Q: A tryptophan sits on a helix at this binding site. Whose is it, and what binds there?

A: It belongs to the target, a YolD-like family protein from Niallia, and the binder is a nanobody. Every structure here is modelled, so each effect on binding is a prediction, not a measurement.

Q: These are the sequences, numbered sequentially rather than by an antibody scheme.

Target: MRSLELDEDKWNDIDVLIHEAMEYNQLLKYSLYNNGYINTLIGRTVYIDYLNNQLRIQDEKDYIHYVSFRKLVDVERA

Starting nanobody: QVQLVESGGGLVQAGGSLRLSCAVSGRILPIQGVGWFRQAPGKEREFVATIRVDDGILLYADSVKGRFTISRDTAKNMVFLQMNSLKIEDTALYYCAVARRKSGVSLYSPSDYKYWGQGTQVTVSS

A model of the two together, with the target as the first chain:
């Protein structure tokens, strides 16, 4: 199972989508790997913590989720 | 592109201090290390200090241990190099650099680092 290392092309796609959505304050759908399961989080990236490999994602109830890059499987328009 | 912008360089007398800053932004990629290298005229880039991101371990070249301190402010995506007790041989162009996450990197070699800033000049006079 190679769920923890997305290839460079996938990171390029995710990078563009997150930056676009941050610019326009748009919601995204984040697919997250947790202990063998894929969970979905709907929210917006409010901060990119480059130095900890982490996103801060605010959901629709205004809760902030701290999401490690290694848990991120996919990002799509919501 | 991962963007790295250094600042804080300048002219300082031997025994003096400087603090360098590096702002990290741009492309979202997992990183393994972020740190500082330097290059004096006619010499190859040499390792100065790095932060290993996963565990926060600080790595230093023997020539700077006890004099230089690397640190980070993750709330601002900033990396710092505090340089104390500067010597004439510390004169160099100082680069901030980022190594992508991958297996087998030691973080001591310039070849471990894919992204580089343009550098900030540190000149130490007698």
């Amino acid at each position: 199972m190679r769920s923890l290392e997305l290839d460079e092309d996938k990171w390029n796609d995710i990078d563009v989508l997150i930056h676009e959505a941050m610019e326009y304050n748009q919601l995204l759908k984040y697919s997250l790997y947790n202990n063998g399961y894929i969970n979905t989080l709907i929210g917006r990236t409010v901060y990119i913590d480059y130095l900890n490999n982490q996103l801060r994602i605010q959901d629709e109830k205004d809760y902030i989720h701290y999401v490690s890059f290694r848990k991120l499987v996919d990002v799509e328009r919501a | 592109q991962v963007q790295l912008v250094e600042s804080g360089g300048g002219l300082v007398q031997a025994g003096g201090s400087l603090r360098l800053s590096c702002a990290v932004s741009g492309r979202i990629l997992p990183i393994q290390g972020v740190g500082w290298f330097r290059q004096a005229p006619g010499k190859e880039r040499e390792f100065v200090a790095t932060i290993r991101v996963d565990d926060g371990i600080l790595l230093y070249a023997d020539s700077v241990k006890g004099r230089f301190t690397i640190s980070r402010d993750t709330a601002k995506n900033m990396v710092f190099l505090q340089m104390n007790s500067l010597k004439i041989e510390d004169t160099a162009l100082y680069y901030c650099a980022v190594a992508r996450r991958k297996s087998g990197v030691s973080l001591y070699s310039p070849s471990d680092y894919k992204y580089w800033g343009q550098g900030t000049q540190v000149t130490v006079s007698s």

How do they meet?

A: The binder's CDR1 loop lies against target Trp11, Asp15, Ile18, His19, Ile48 and Phe69. Its framework meets target Tyr47, Tyr50 and Leu51, while binder Arg27, Arg100 and Lys114 form salt bridges with target Glu8.

Q: Does Ile28Val+Ile31Pro+Val34Pro, all in CDR1, make a weaker binder?

A: Yes, far weaker by prediction, with no reliable pose. Valine shortens Ile28, which touches six target residues, and proline lacks the amide hydrogen that Ile31's backbone bond to target Asn53 may need. No single change can be blamed.

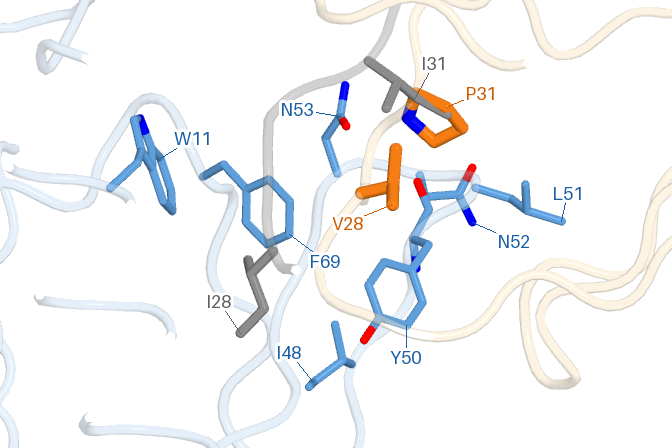
Ile28Val and Ile31Pro overlaid on the earlier pose near target Trp11, Asn53 and Phe69, with old side chains gray, new ones orange and target residues blue. Dashes in these pictures mark polar contacts in a single prediction; some don't hold up in repeat predictions, and the text doesn't count them.

Q: Does Gly26Ile+Pro30Ala+Arg100Lys compromise binding?

A: Yes, severely in the prediction, and the binder's placement becomes uncertain. In the baseline, Gly26's backbone bonds to target His19 and Tyr50, Pro30 rests on Trp11 and Phe69, and CDR3's Arg100 pairs with Glu8. Any of these could be disturbed.

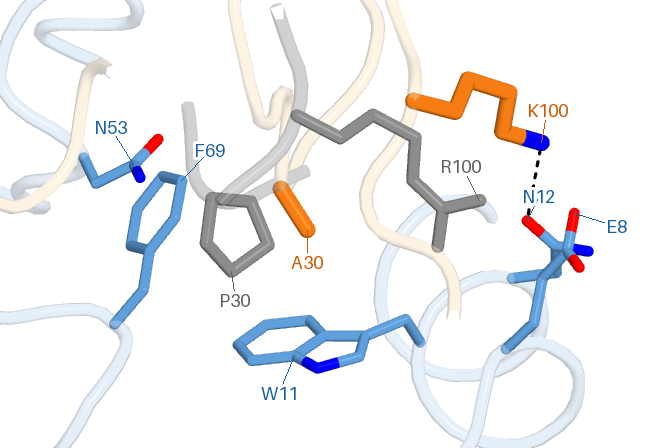
Pro30Ala and Arg100Lys near target Glu8, Trp11 and Phe69.

Q: Up, down or flat: how does Val53Gln in CDR2 affect binding?

A: Down, as modelled. Valine packs against target Asn52, whereas glutamine hydrogen-bonds to Asn53 and the Asn52 backbone. Those bonds may not repay the cost of taking a polar side chain out of water.

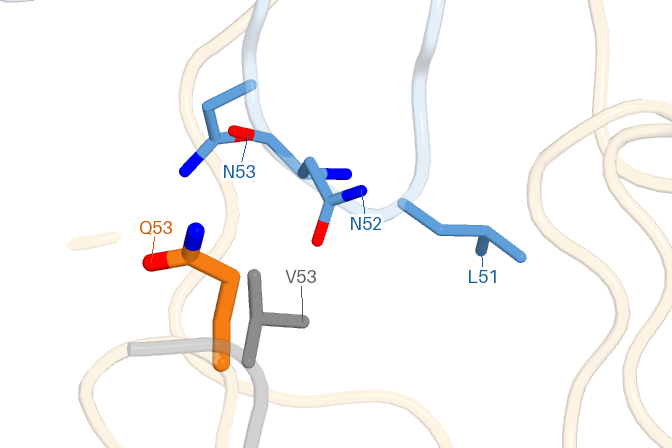
Val53Gln beside target Asn52 and Asn53.

Q: Does Gly26Pro+Pro30Asn+Arg100Asn reduce affinity?

A: Yes, predicted affinity falls sharply, and no dependable pose emerges. Proline constrains the backbone at 26, while the asparagines remove a ring from the target's aromatic patch and a charge from beside its Glu8. These effects cannot be separated.

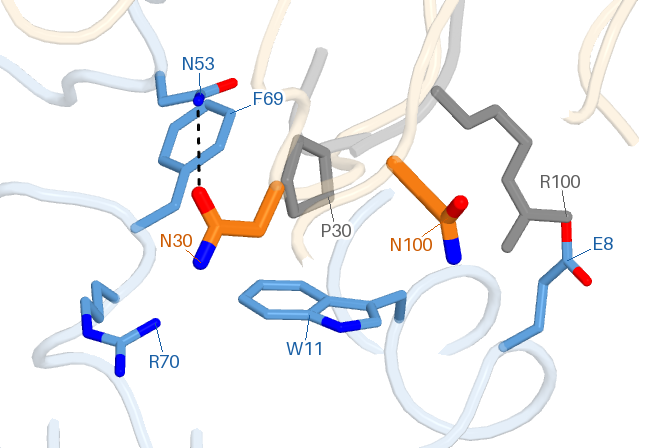
Pro30Asn and Arg100Asn near target Glu8, Trp11 and Phe69.

Q: Is binding worse or better with Leu29Ala+Pro30His+Asp54Asn?

A: Worse, the model suggests. Binder positions 29 and 30 both leave target Trp11, with histidine turning to Asn53 and Arg70. CDR2's position 54 loses its faint touch on target Asn53, and binder Lys114 loses its salt bridge. Uncovering the tryptophan plausibly contributes.

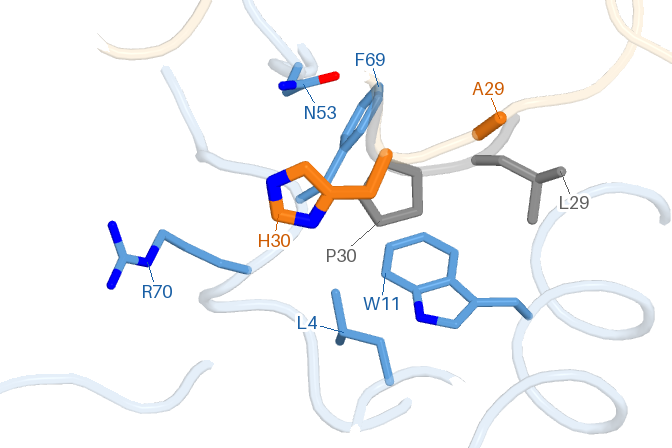
Pro30His and Leu29Ala near target Trp11, Asn53 and Arg70.

Q: Does Gly26Gln alone cost any binding?

A: Yes, some is predicted to be lost. Glutamine keeps the backbone bond to target Tyr50 and leans on that residue, but the His19 bond goes, as does binder Val24's contact with Tyr50. The long side chain may crowd this corner.

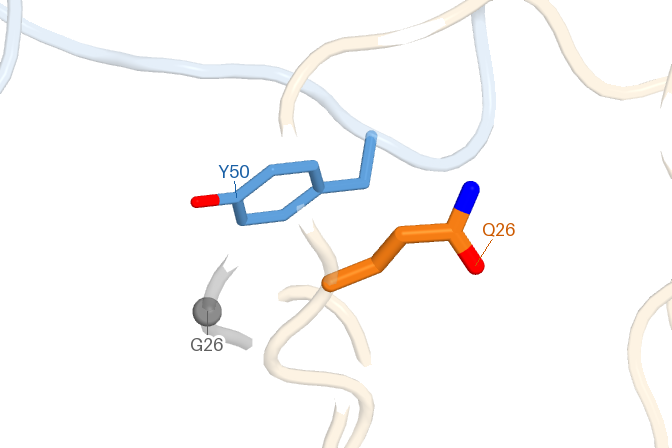
Gly26Gln beside target Tyr50.

Q: Does Ile28Leu weaken the binder?

A: Yes, it is predicted to. Leucine keeps target Trp11, Asp15, Ile48 and Phe69 but loses Ile18 and His19, and binder Gly26's bond to His19 disappears. With size unchanged, the branching probably matters.

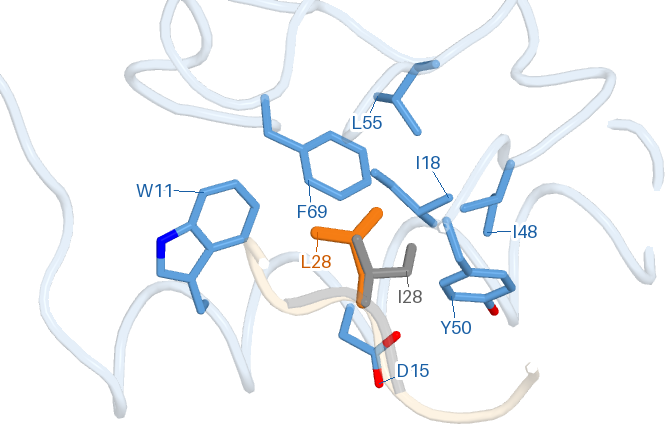
Ile28Leu among target Trp11, Asp15, Ile18, Ile48 and Phe69.

Q: Does Ile28Phe compromise binding relative to the baseline?

A: Yes, in the model. The ring keeps all of isoleucine's partners and adds target Tyr50 and Leu55, so contacts alone don't explain the decline. The pocket may accept that bulk only with strain.

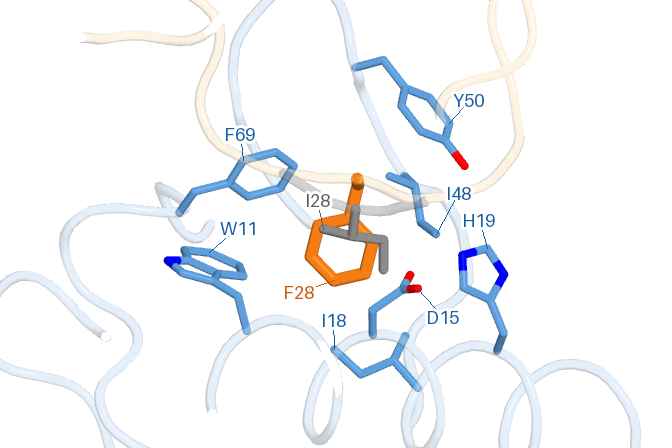
Ile28Phe among target Trp11, Ile18, His19, Tyr50 and Phe69.

Q: Up, down or flat for Leu29Ile?

A: Up, by prediction, and it joins the baseline. Leucine packs on target Trp11, while isoleucine only grazes Asn53 and Phe69, so the gain has no obvious source in the contacts. Branching near the backbone might steady CDR1.

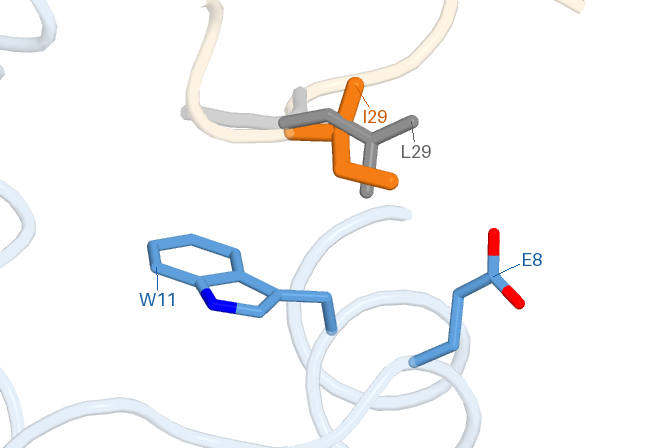
Leu29Ile near target Glu8 and Trp11.

Q: Does Ile28Gly+Ile31Phe+Arg100Lys reduce affinity?

A: Yes, computed affinity decreases. Glycine keeps the backbone bond to target Asp15 but empties the pocket, a likely cost. Phe31 adds contact with target Tyr50, Lys100 trades Glu8 for Asn12, and binder Arg27 loses its bonds to both Glu8 and Asn12.

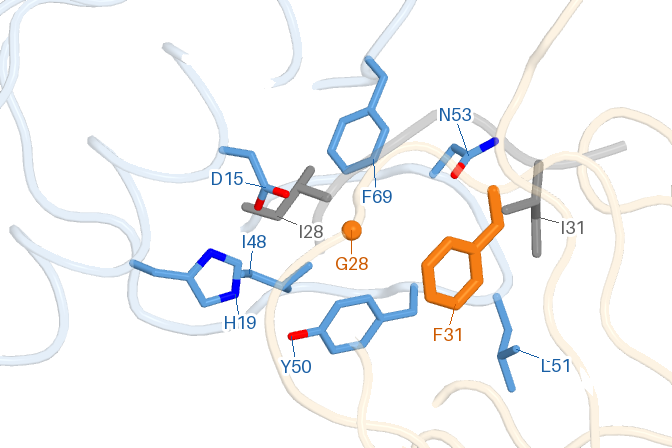
Ile28Gly and Ile31Phe near target Asp15, Ile48 and Tyr50.

Q: Is binding worse or better with Arg27Trp?

A: Much worse, the prediction says. Arginine forms a salt bridge with target Glu8 and a hydrogen bond with Asn12. Tryptophan merely lies against them and Asp15, and an uncharged ring seems ill suited to this acidic helix face.

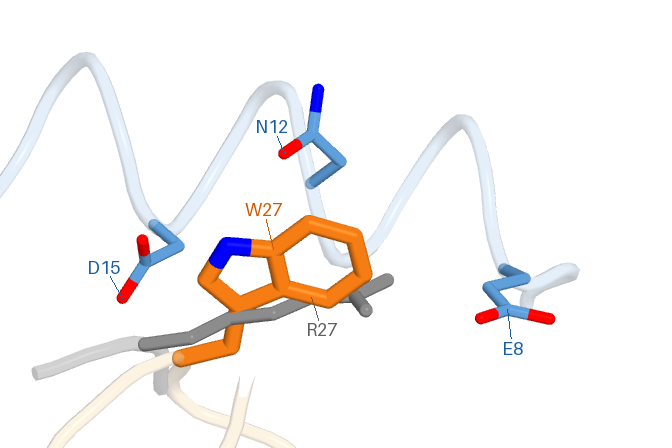
Arg27Trp against target Glu8, Asn12 and Asp15.

Q: Does Pro30Ser cost anything?

A: Yes, modelled binding drops. Proline sits against target Trp11 and Phe69, whereas serine only brushes Asn53, Phe69 and Arg70. Binder Ile28 also loses Trp11, suggesting that proline both covers the aromatic patch and positions its neighbours.

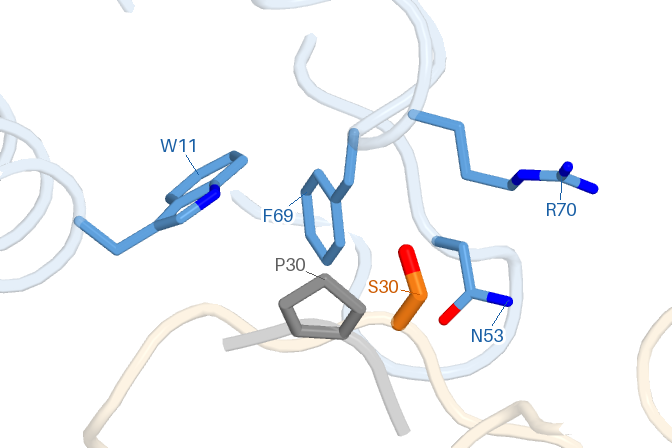
Pro30Ser near target Trp11 and Phe69.

Q: Does Gly26Ser+Val34Pro+Arg100Leu make a weaker binder?

A: No, a stronger one by prediction, and all three changes enter the baseline. Ser26 packs on target Tyr50 in place of glycine's backbone bonds, Pro34 has no lasting contact, and Leu100 gives up the Glu8 salt bridge.

Elsewhere, binder Ile29 reaches target Trp11, Ile31 meets Leu51, and Arg72 bonds to Asn52, while framework bonds from Ala75 and Asn77 to target Tyr47 are lost. The binder appears to reseat itself, and no one change can take the credit.

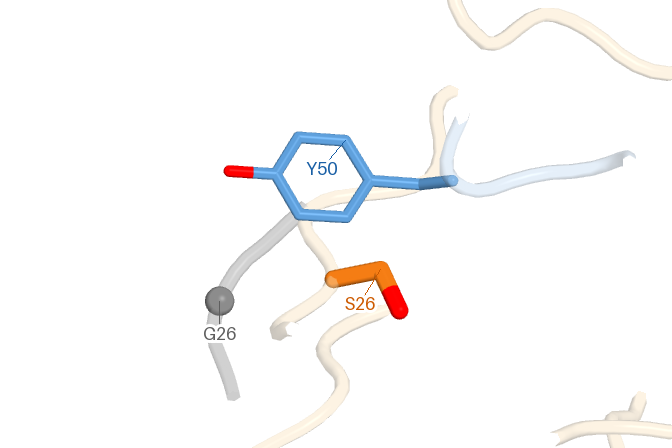
Gly26Ser beside target Tyr50, with the old binder overlaid on the new pose.

Q: Does Ser103Asn in CDR3 compromise binding?

A: No, it is predicted to roughly match the baseline, which keeps serine. Serine only skims target Glu5 and asparagine makes no consistent contact, so this position seems peripheral.

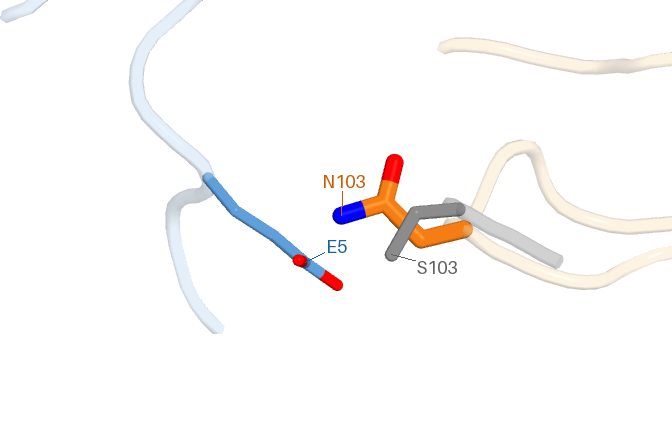
Ser103Asn near target Glu5.

Q: Up, down or flat for Arg27Asn+Ile29Val+Val53Leu?

A: Far down, as computed. Asn27 still bonds to target Asn12 and Val29 still touches Trp11, but Leu53 loses the packing on Asn52. Binder Ile28 also slips off Trp11, and Ile31 off Leu51. Losing arginine's charge may contribute, though it isn't isolated here.

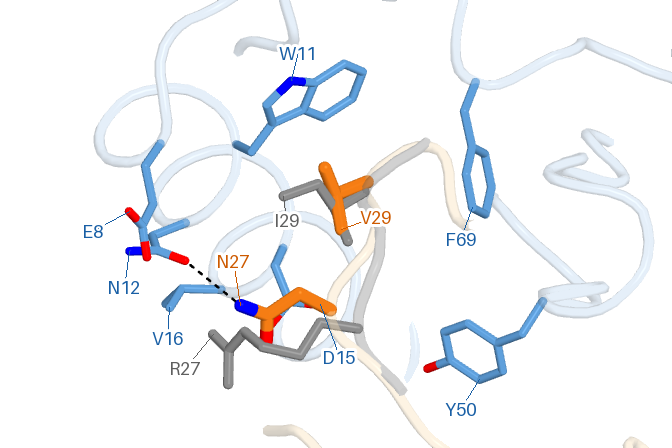
Arg27Asn and Ile29Val near target Trp11, Asn12 and Asp15.

Q: Does Arg27His reduce affinity?

A: Yes, predicted affinity decreases greatly. In this baseline arginine's only steady contact is a hydrogen bond to target Asn12. Histidine keeps that and adds one to Asp15, so lost bonds are not the explanation. Arginine's length and dependable positive charge near the acidic helix may be what counts.

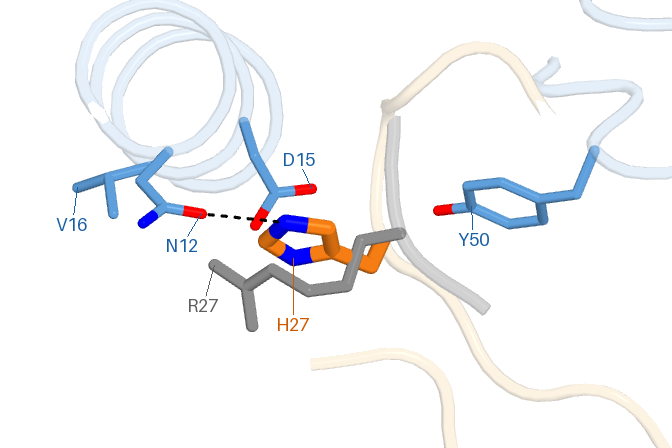
Arg27His beside target Asn12 and Asp15.

Q: Which design is best overall?

A: The one carrying Gly26Ser+Leu29Ile+Val34Pro+Arg100Leu. It is predicted to bind far better than the start, with a confidently modelled interface.

Final nanobody: QVQLVESGGGLVQAGGSLRLSCAVSSRIIPIQGPGWFRQAPGKEREFVATIRVDDGILLYADSVKGRFTISRDTAKNMVFLQMNSLKIEDTALYYCAVALRKSGVSLYSPSDYKYWGQGTQVTVSS

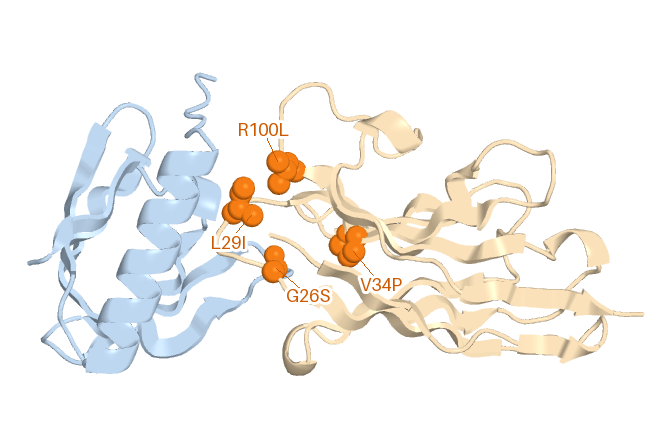
The final complex, with the target pale blue, the binder pale orange and side chains that differ from the start as orange spheres.

Q: What does this target want from a binder?

A: The predictions favor a closely fitted CDR1. Binder Ile28 fills the pocket formed by target Trp11, Ile18, His19, Ile48 and Phe69, with its backbone bonded to Asp15. Ile29 and Pro30 cover Trp11, and Arg27 offers a long, positive side chain to the acidic helix. A small residue at 26 fits beside target Tyr50, and a compact valine at 53 suits Asn52. Binder Val24, Ile31, Arg72 and Thr74 hold target Leu51, and Lys114 pairs with Glu8, while the Arg100 salt bridge appears dispensable.

The predictions argue against reshaping or enlarging Ile28, replacing Arg27 or Pro30, and putting glutamine at 26 or 53. Extra contacts alone are no guide, since several candidates gain them and still bind worse in the model.